A phenylalanine sits in a helix of methylmalonyl-CoA epimerase from Actinomycetota, with a histidine about one turn further on and an arginine in the loop just before it. This enzyme was the target for a 119-residue nanobody, which was altered by one or two substitutions at a time. All structures, and every rise or fall in binding, came from computation and were not checked by experiment.

The target sequence, possibly one domain of the protein, was: MNIRRVNHLGIVVHDLDKAMRSFTDNLGLELDHIERYGDELDIAFLPCGETLVELIKPLTDRGFNAHYLRQQGPGIQHVAFEVDDLEAALEELAARGVEPMGDAPMPGAGGTRIAFLDPKAFGGILVELCEQIS

The starting nanobody was: QVQLVESGGGLVQAGGTLKLSCAASGSISSFFESAWYRQAPGKQRELVASIYWDGSTEYADSVKGRFTISKDNAENTLYLRMNSLKPEDTAVYYCKAEVDNGLRTRDYWGQGTQVTVSS

Computed backbone of the complex, before any changes:
């Protein structure tokens, strides 16, 4: 597989507005937009060079993001790597015994297709692969 | 699509032990959360124990120290070992899987297995 870049860091937060202001006021990052993903997440996109800072507010108490927030508090919950061909990458990973989490690939935020990978293959770190569609 | 089938329920005397099993049709290692719930007649279904993708666990206060949740990824099976059973543990026990692909969650439930604890 060909890894193009680190696409984003997923940072889970309690209060999206407060977090956005922290990054914009203190680091000078600019908000690109906010996206609601289903009824599960609000996501703020803050570009930083070729990488996005994604601030993520869970809207429910379920799933990886809400669980991380309950157990660890706010923080970097995952890193996403951009690939050219998500299906081909998943096939290569399957041959190495690395499985995706849940139903994958699936539509992601920001015009992507995504797969989260079993964190046991990464020492407990949650890794995302994404393919930019648009 | 995930199918879950519970087994191991039955009648046991107070103070006894049971081990429940839940066979999954998919890879249990890909589940965000695997859990046991129970429902006594006339009561709401309640969480008993959860095991998460990272191996961390949660227990209801009423079962802490008596029950142990575990999973076997190679056998695609979730377990609940129940020690020091009490009559109030009598319920239908359900296996639940929460599948999370990072952005969206989906729940799957088994049909349940009856546990009866006689006094």
């Amino acid at each position: 597989m060909n890894i193009r870049r680190v696409n984003h860091l997923g940072i889970v937060v309690h209060d999206l507005d407060k977090a956005m202001r922290s990054f914009t006021d203190n680091l000078g990052l600019e908000l690109d937009h906010i996206e609601r993903y289903g009824d599960e997440l609000d996501i703020a996109f803050l570009p930083c060079g070729e990488t996005l800072v994604e601030l993520i507010k869970p809207l429910t108490d379920r799933g990886f993001n809400a669980h991380y927030l309950r157990q660890q508090g706010p923080g970097i919950q995952h890193v996403a790597f951009e690939v050219d061909d998500l299906e081909a990458a998943l096939e290569e990973l399957a041959a190495r015994g690395v499985e995706p989490m849940g139903d994958a690939p699936m539509p992601g935020a920001g015009g992507t297709r995504i797969a989260f990978l079993d964190p046991k293959a990464f020492g407990g770190i949650l890794v995302e692969l994404c393919e930019q569609i648009s | 699509q995930v199918q879950l089938v519970e087994s191991g329920g039955g009648l046991v005397q107070a103070g006894g032990t049971l081990k429940l099993s839940c066979a999954a049709s998919g890879s249990i290692s890909s589940f965000f959360e695997s859990a046991w719930y129970r429902q006594a007649p006339g009561k709401q279904r309640e969480l008993v124990a959860s095991i998460y993708w990272d191996g961390s666990t949660e227990y209801a206060d009423s079962v802490k120290g008596r029950f142990t949740i575990s999973k076997d990824n190679a056998e695609n099976t979730l377990y609940l070992r129940m020690n020091s059973l009490k009559p109030e543990d009598t319920a239908v026990y359900y296996c639940k899987a929460e599948v999370d692909n990072g952005l969206r969650t989906r729940d799957y439930w088994g049909q349940g297995t009856q546990v009866t604890v006689s006094s």

Residues are numbered sequentially along each chain, without an antibody numbering scheme. Each design was built on, and compared with, the best one so far, called the parent sequence. The starting nanobody could not be placed reliably on the target.

The first design, R106->N in the nanobody's CDR3, ranked about level with the parent sequence. A long, positive side chain became a short, neutral amide, but neither version had a dependable binding mode from which to read contacts. The substitution was not kept.

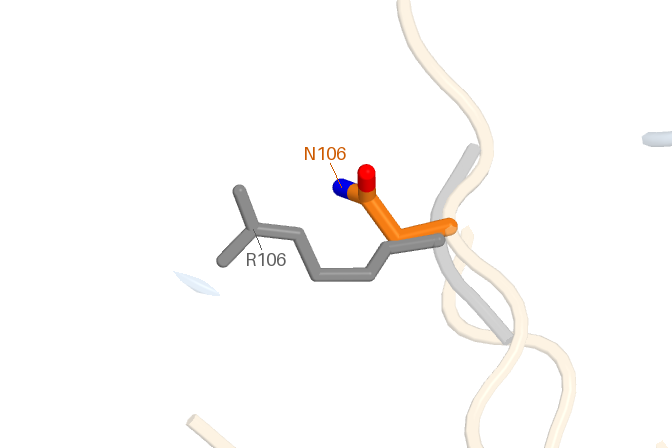
Nanobody R106->N, with no target residue near enough to draw; close-ups show the old side chain in gray, the new one in orange and target residues in blue. In every panel, a dashed line is a polar contact in that particular model; the text counts only contacts that most of the models share.

W53->I in CDR2 left predicted binding essentially unchanged. Isoleucine preserved the hydrophobic character of the position while giving up the broad indole ring. The nanobody's placement stayed uncertain, and W53 remained.

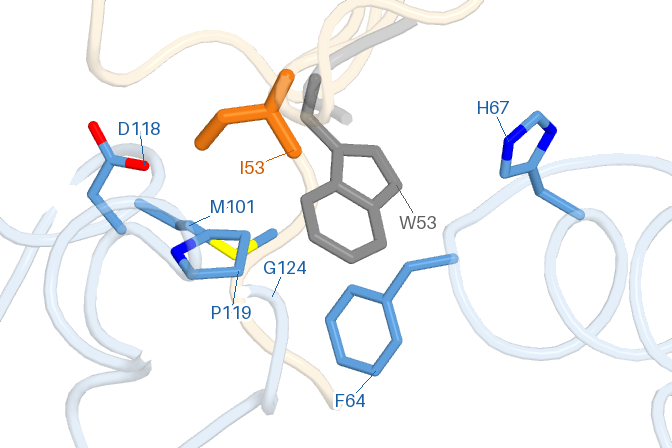
Nanobody W53->I with target residues F64, H67, M101 and P119.

With F32->K in CDR1 and D107->L in CDR3, computed binding went down. One substitution put a charge in place of an aromatic ring, and the other put a hydrocarbon in place of a charge. No trustworthy contacts were available to apportion the loss, and both were dropped.

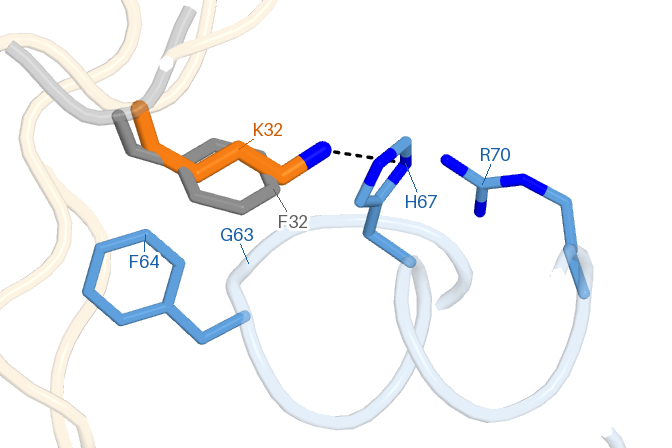
Nanobody F32->K with target residues G63, F64, H67 and R70.

S30->H in CDR1 made no appreciable difference to the ranking. The imidazole ring offered more surface than serine and could still form hydrogen bonds, yet no settled complex emerged. Serine stayed.

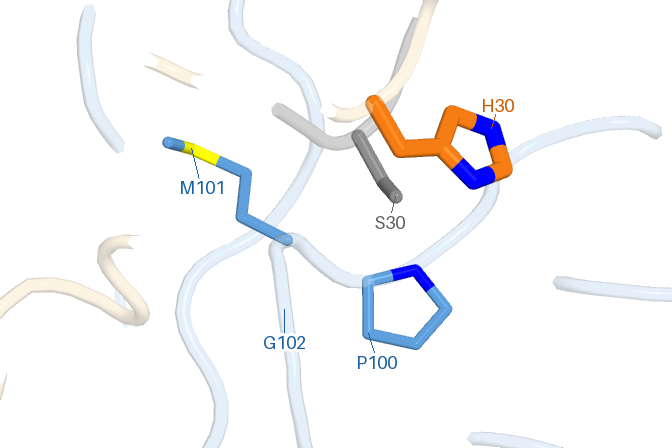
Nanobody S30->H with target residues P100, M101 and G102.

The CDR3 substitution L103->E was expected to hurt binding and was discarded. Glutamate is costly to bury without a partner for its charge, and it may have been unwelcome near the target's acidic residues. That was only a conjecture, since neither version docked convincingly.

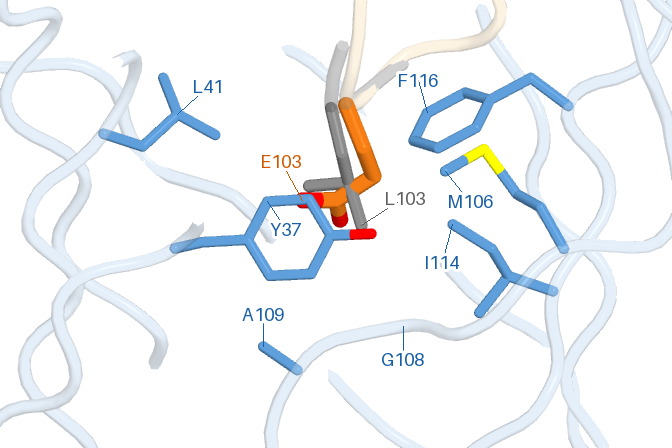
Nanobody L103->E with target residues Y37, L41, M106, I114 and F116.

Pairing S30->I in CDR1 with D54->Q in CDR2 gave a design that ranked much like the parent sequence. It added a branched hydrophobic group to one loop and removed a negative charge from the other, without defining an interface. Neither substitution was carried forward.

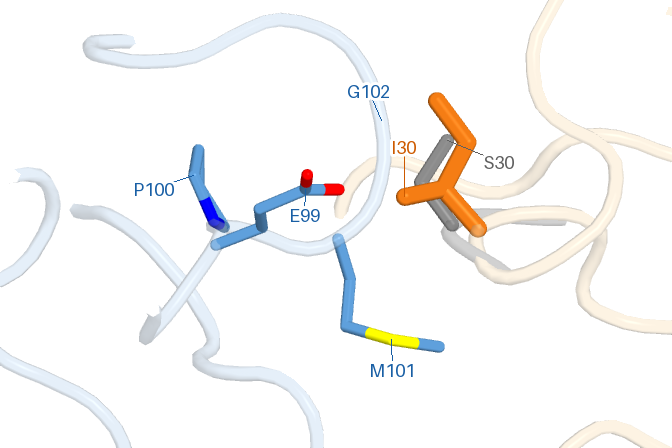
Nanobody S30->I with target residues E99, P100, M101 and G102.

Computed binding held steady after Y52->F in CDR2. This substitution removes only a hydroxyl, which ordinarily makes it a clean test of a hydrogen bond. With the binding mode unresolved it revealed little, and tyrosine was retained.

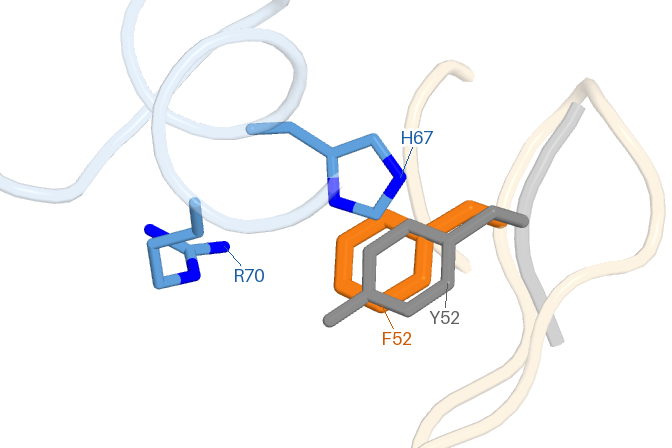
Nanobody Y52->F with target residues H67 and R70.

S29->H in CDR1 together with G102->F in CDR3 was expected neither to help nor to hurt. Two small nanobody residues gained rings, and CDR3 lost the backbone freedom of a glycine. The added bulk brought no reliable docking, so the parent sequence stood.

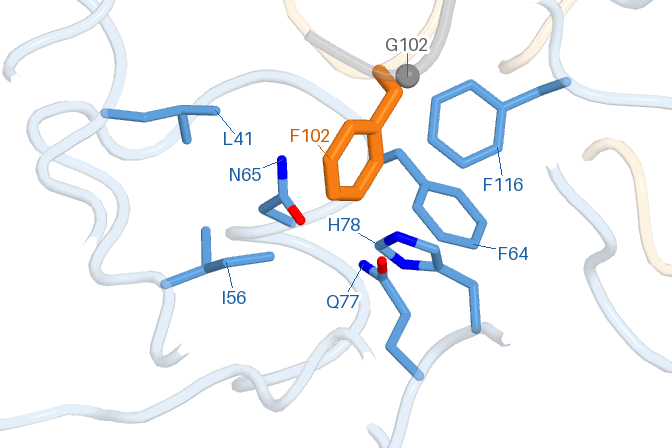
Nanobody G102->F with target residues L41, F64, N65, H78 and F116.

Predicted binding was weaker for D54->G in CDR2 combined with R104->E in CDR3. The first removed an acidic side chain, and the second reversed a charge. A new acid might have suited this acid-rich target poorly, but there were no firm contacts to implicate either substitution. Both were rejected.

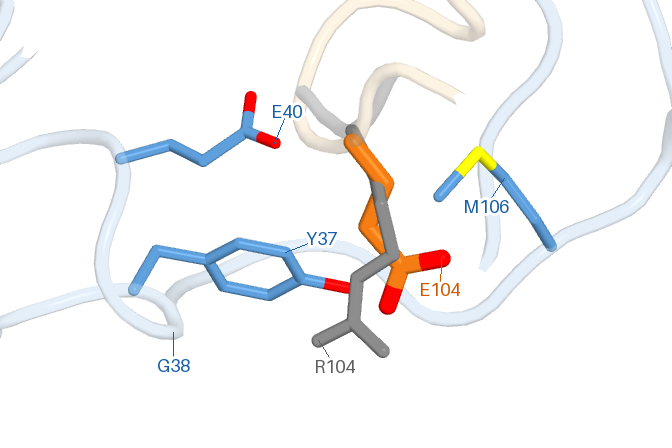
Nanobody R104->E with target residues Y37, G38, E40 and M106.

The design carrying S56->I in CDR2 and R104->I in CDR3 ranked no better or worse to any clear degree. Two polar side chains became hydrophobic, and the placement remained doubtful. The pair was set aside, although a flat result for two substitutions does not show that each is neutral.

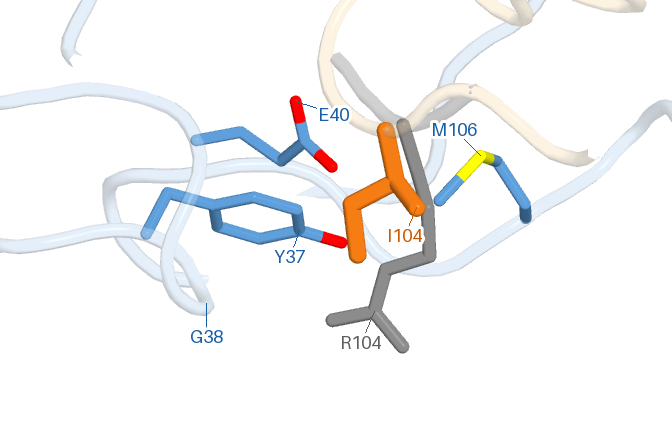
Nanobody R104->I with target residues Y37, G38, E40 and M106.

S30->Y in CDR1 had no evident effect on predicted binding and was not adopted. Like histidine and isoleucine before it, tyrosine enlarged this position without giving the nanobody a definite seat on the target.

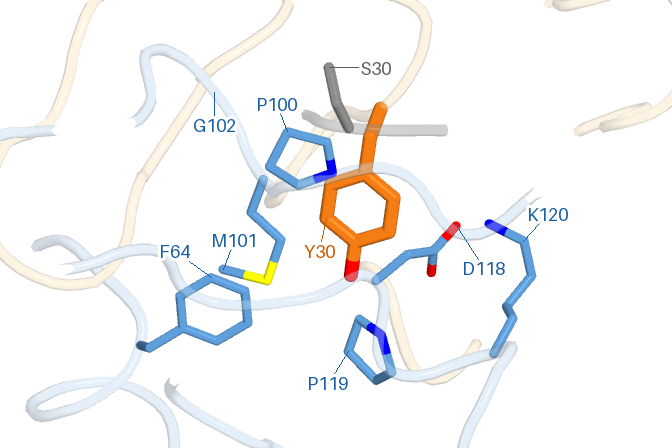
Nanobody S30->Y with target residues F64, M101, G102, P119 and K120.

For F32->I in CDR1, the ranking stayed roughly where it was. The position remained hydrophobic, in contrast to the earlier lysine, though that design had also carried a second substitution. The complex was still too uncertain to interpret, and F32 was kept.

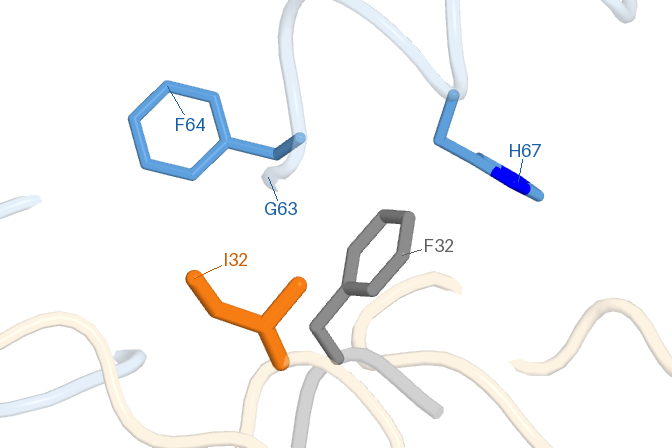
Nanobody F32->I with target residues G63, F64 and H67.

F31->L in CDR1 plus R106->T in CDR3 left computed binding about the same. Both side chains became smaller, one losing its ring and the other its charge. No credible interface appeared, and the starting sequence remained the parent.

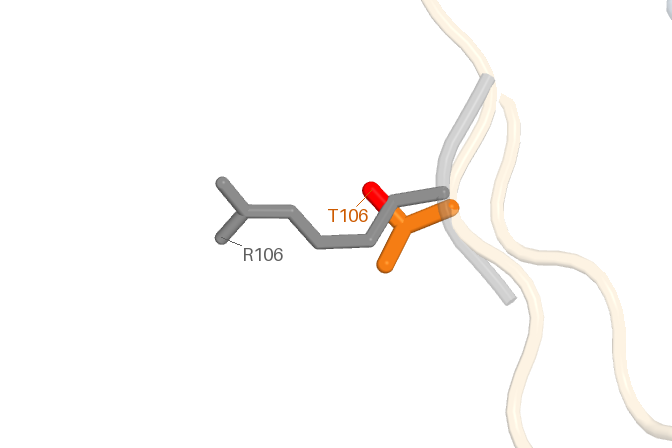
Nanobody R106->T, with no target residue near enough to draw.

With L103->G in CDR3, predicted binding was far stronger. The leucine version had lacked a convincing binding mode, whereas this design took up a defined position, with the new glycine only grazing target Y37, G38, E40 and L41. Such faint contacts could hardly account for the gain themselves. More plausibly, removing the side chain relieved crowding, or let CDR3 adopt a backbone shape that is difficult for other amino acids. Either reading fits the poor result with glutamate, which kept a sizeable side chain there and added a charge. This design became the parent sequence.

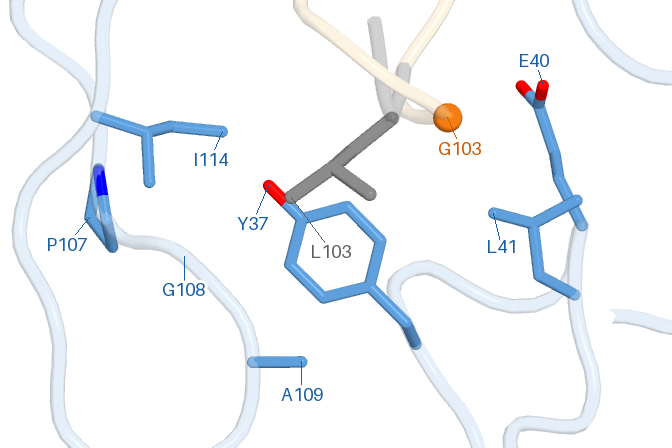
Nanobody L103->G with target residues Y37, E40, L41, P107 and I114.

The modelled interface deteriorated on making T105->S in CDR3. Threonine had hydrogen-bonded to target E40 and R62 and packed against both, with a further backbone hydrogen bond to E40. Serine kept the bonds to E40 and the packing on R62, but lost the bond to R62 and the packing on E40. The two side chains differ by one methyl group, which probably filled space and held the hydroxyl where it could serve both partners.

The effects spread further. Nanobody N101 lost its hydrogen bond to target D103, nanobody E98 left target R62, and nanobody D100 came close to the like charge of target E40. Nanobody R104 gained packing on target M106 and nanobody K96 moved away from the positive R62, but these apparently did not compensate. Threonine was retained.

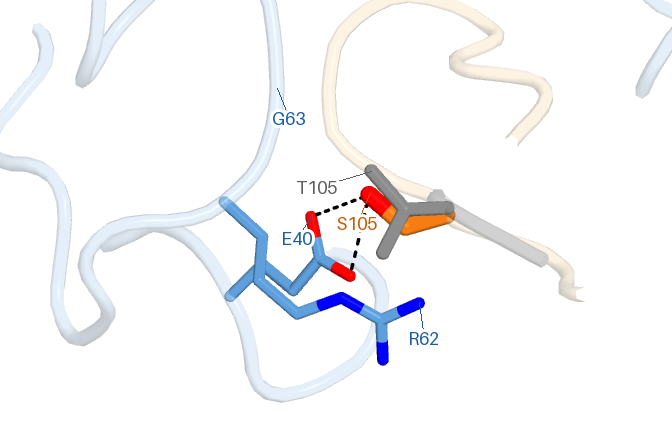
Nanobody T105->S with target residues E40, R62 and G63.

W53->Y in CDR2 ranked better and was carried forward. Tryptophan had lain against target F64, H67, M101 and P119, while tyrosine rested on just F64 and P119. A loss of contacts does not by itself explain a gain. The smaller ring may have fitted this hydrophobic patch more comfortably while preserving a flat face for the phenylalanine and proline. Isoleucine had made no difference here, but it was tried before the nanobody had a defined position, so it was not a like-for-like test of the ring.

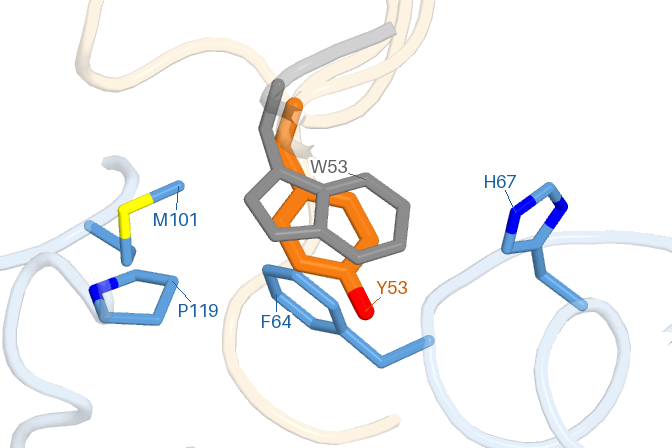
Nanobody W53->Y with target residues F64, H67, M101 and P119.

Predicted binding scarcely moved with V99->T in CDR3. Both side chains packed against target G102, as might be expected of two residues with nearly the same branched shape, which suggests that shape mattered more than polarity here. A hydrogen bond also appeared between nanobody Y108 and target D103, with no clear benefit to the ranking. Valine stayed in the parent sequence.

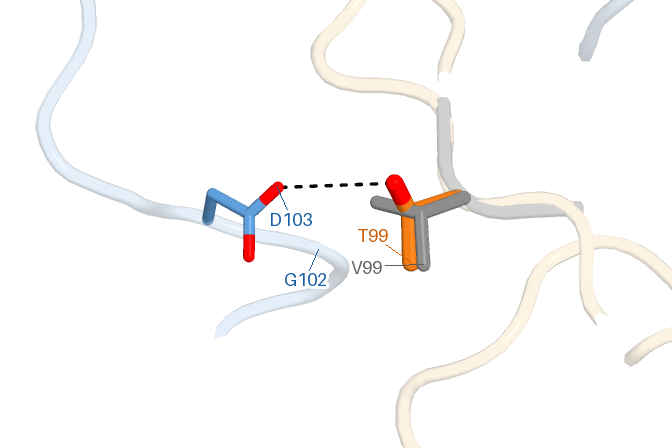
Nanobody V99->T with target residues G102 and D103.

Computed binding went up when E33->A in CDR1 was combined with S56->I in CDR2, and both were kept. Nanobody position 33 made no consistent contact with the target as either residue, so any effect of removing its charge was presumably indirect. At position 56, serine had only brushed target H67, whereas isoleucine packed on target Q71, a turn further along the helix. The methylene groups of a glutamine can offer a useful surface to a hydrophobic neighbour.

Nearby, nanobody D54 gained packing and a hydrogen bond with target H67. The bond from nanobody Y108 to target D103 formed again, while nanobody E98 lost its packing on target R62 and its hydrogen bond to the backbone of target G63. A closer fit of CDR2 along the helix is a reasonable explanation, but neither substitution was tested alone, and S56->I had brought no gain in its earlier pairing with R104->I.

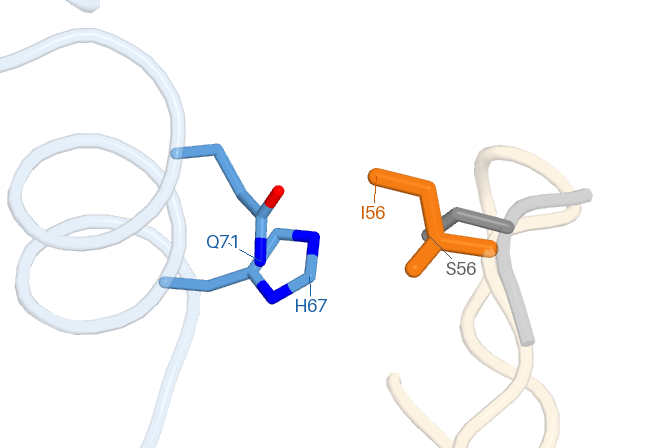
Nanobody S56->I with target residues H67 and Q71.

That design was the best overall. It carried E33->A, W53->Y, S56->I and L103->G, ranked far better than the starting nanobody, and had a confidently predicted interface.

Its sequence was: QVQLVESGGGLVQAGGTLKLSCAASGSISSFFASAWYRQAPGKQRELVASIYYDGITEYADSVKGRFTISKDNAENTLYLRMNSLKPEDTAVYYCKAEVDNGGRTRDYWGQGTQVTVSS

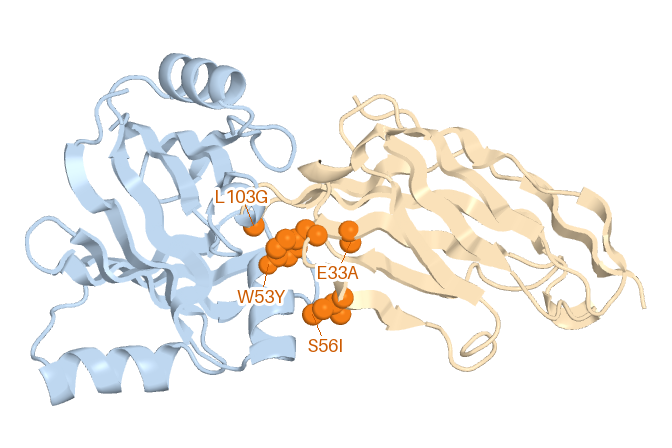
The whole final complex, with the target in pale blue, the nanobody in pale orange and the side chains that differ from the start as orange spheres.

The predictions favored a binder that covered the target's helical face around F64 and H67 with aromatic side chains. In the final model, nanobody F32 lay on target G63, F64 and H67, Y52 on H67, and Y53 on F64 and P119, with tyrosine preferred to tryptophan at that position. Nanobody D54 supplied a hydrogen bond to target H67, and the hydrophobic I56 extended the contact to target Q71.

Around target Y37, E40 and R62, the predictions favored a close-fitting CDR3 with well-placed polar groups. The strongest evidence was for glycine at nanobody position 103, followed by threonine at 105 to bridge E40 and R62. Nanobody R104 packed on and hydrogen-bonded to target Y37, D107 formed a salt bridge with target R62, and D100 bonded to the backbone of target F64. The target loop from M101 to D103 was met by the backbone of nanobody S30, the small branched V99, and hydrogen bonds from N101 and Y108. Most of these roles rested on the modelled contacts alone.

The computed results argued against leucine or glutamate at nanobody position 103 and against trimming T105 to serine. The pairs F32->K with D107->L and D54->G with R104->E were also disfavored, although the individual effects were unresolved. Two like-charge approaches remained, nanobody K96 near target R62 and nanobody D100 near target E40, and whether relieving them would strengthen predicted binding was not tested directly.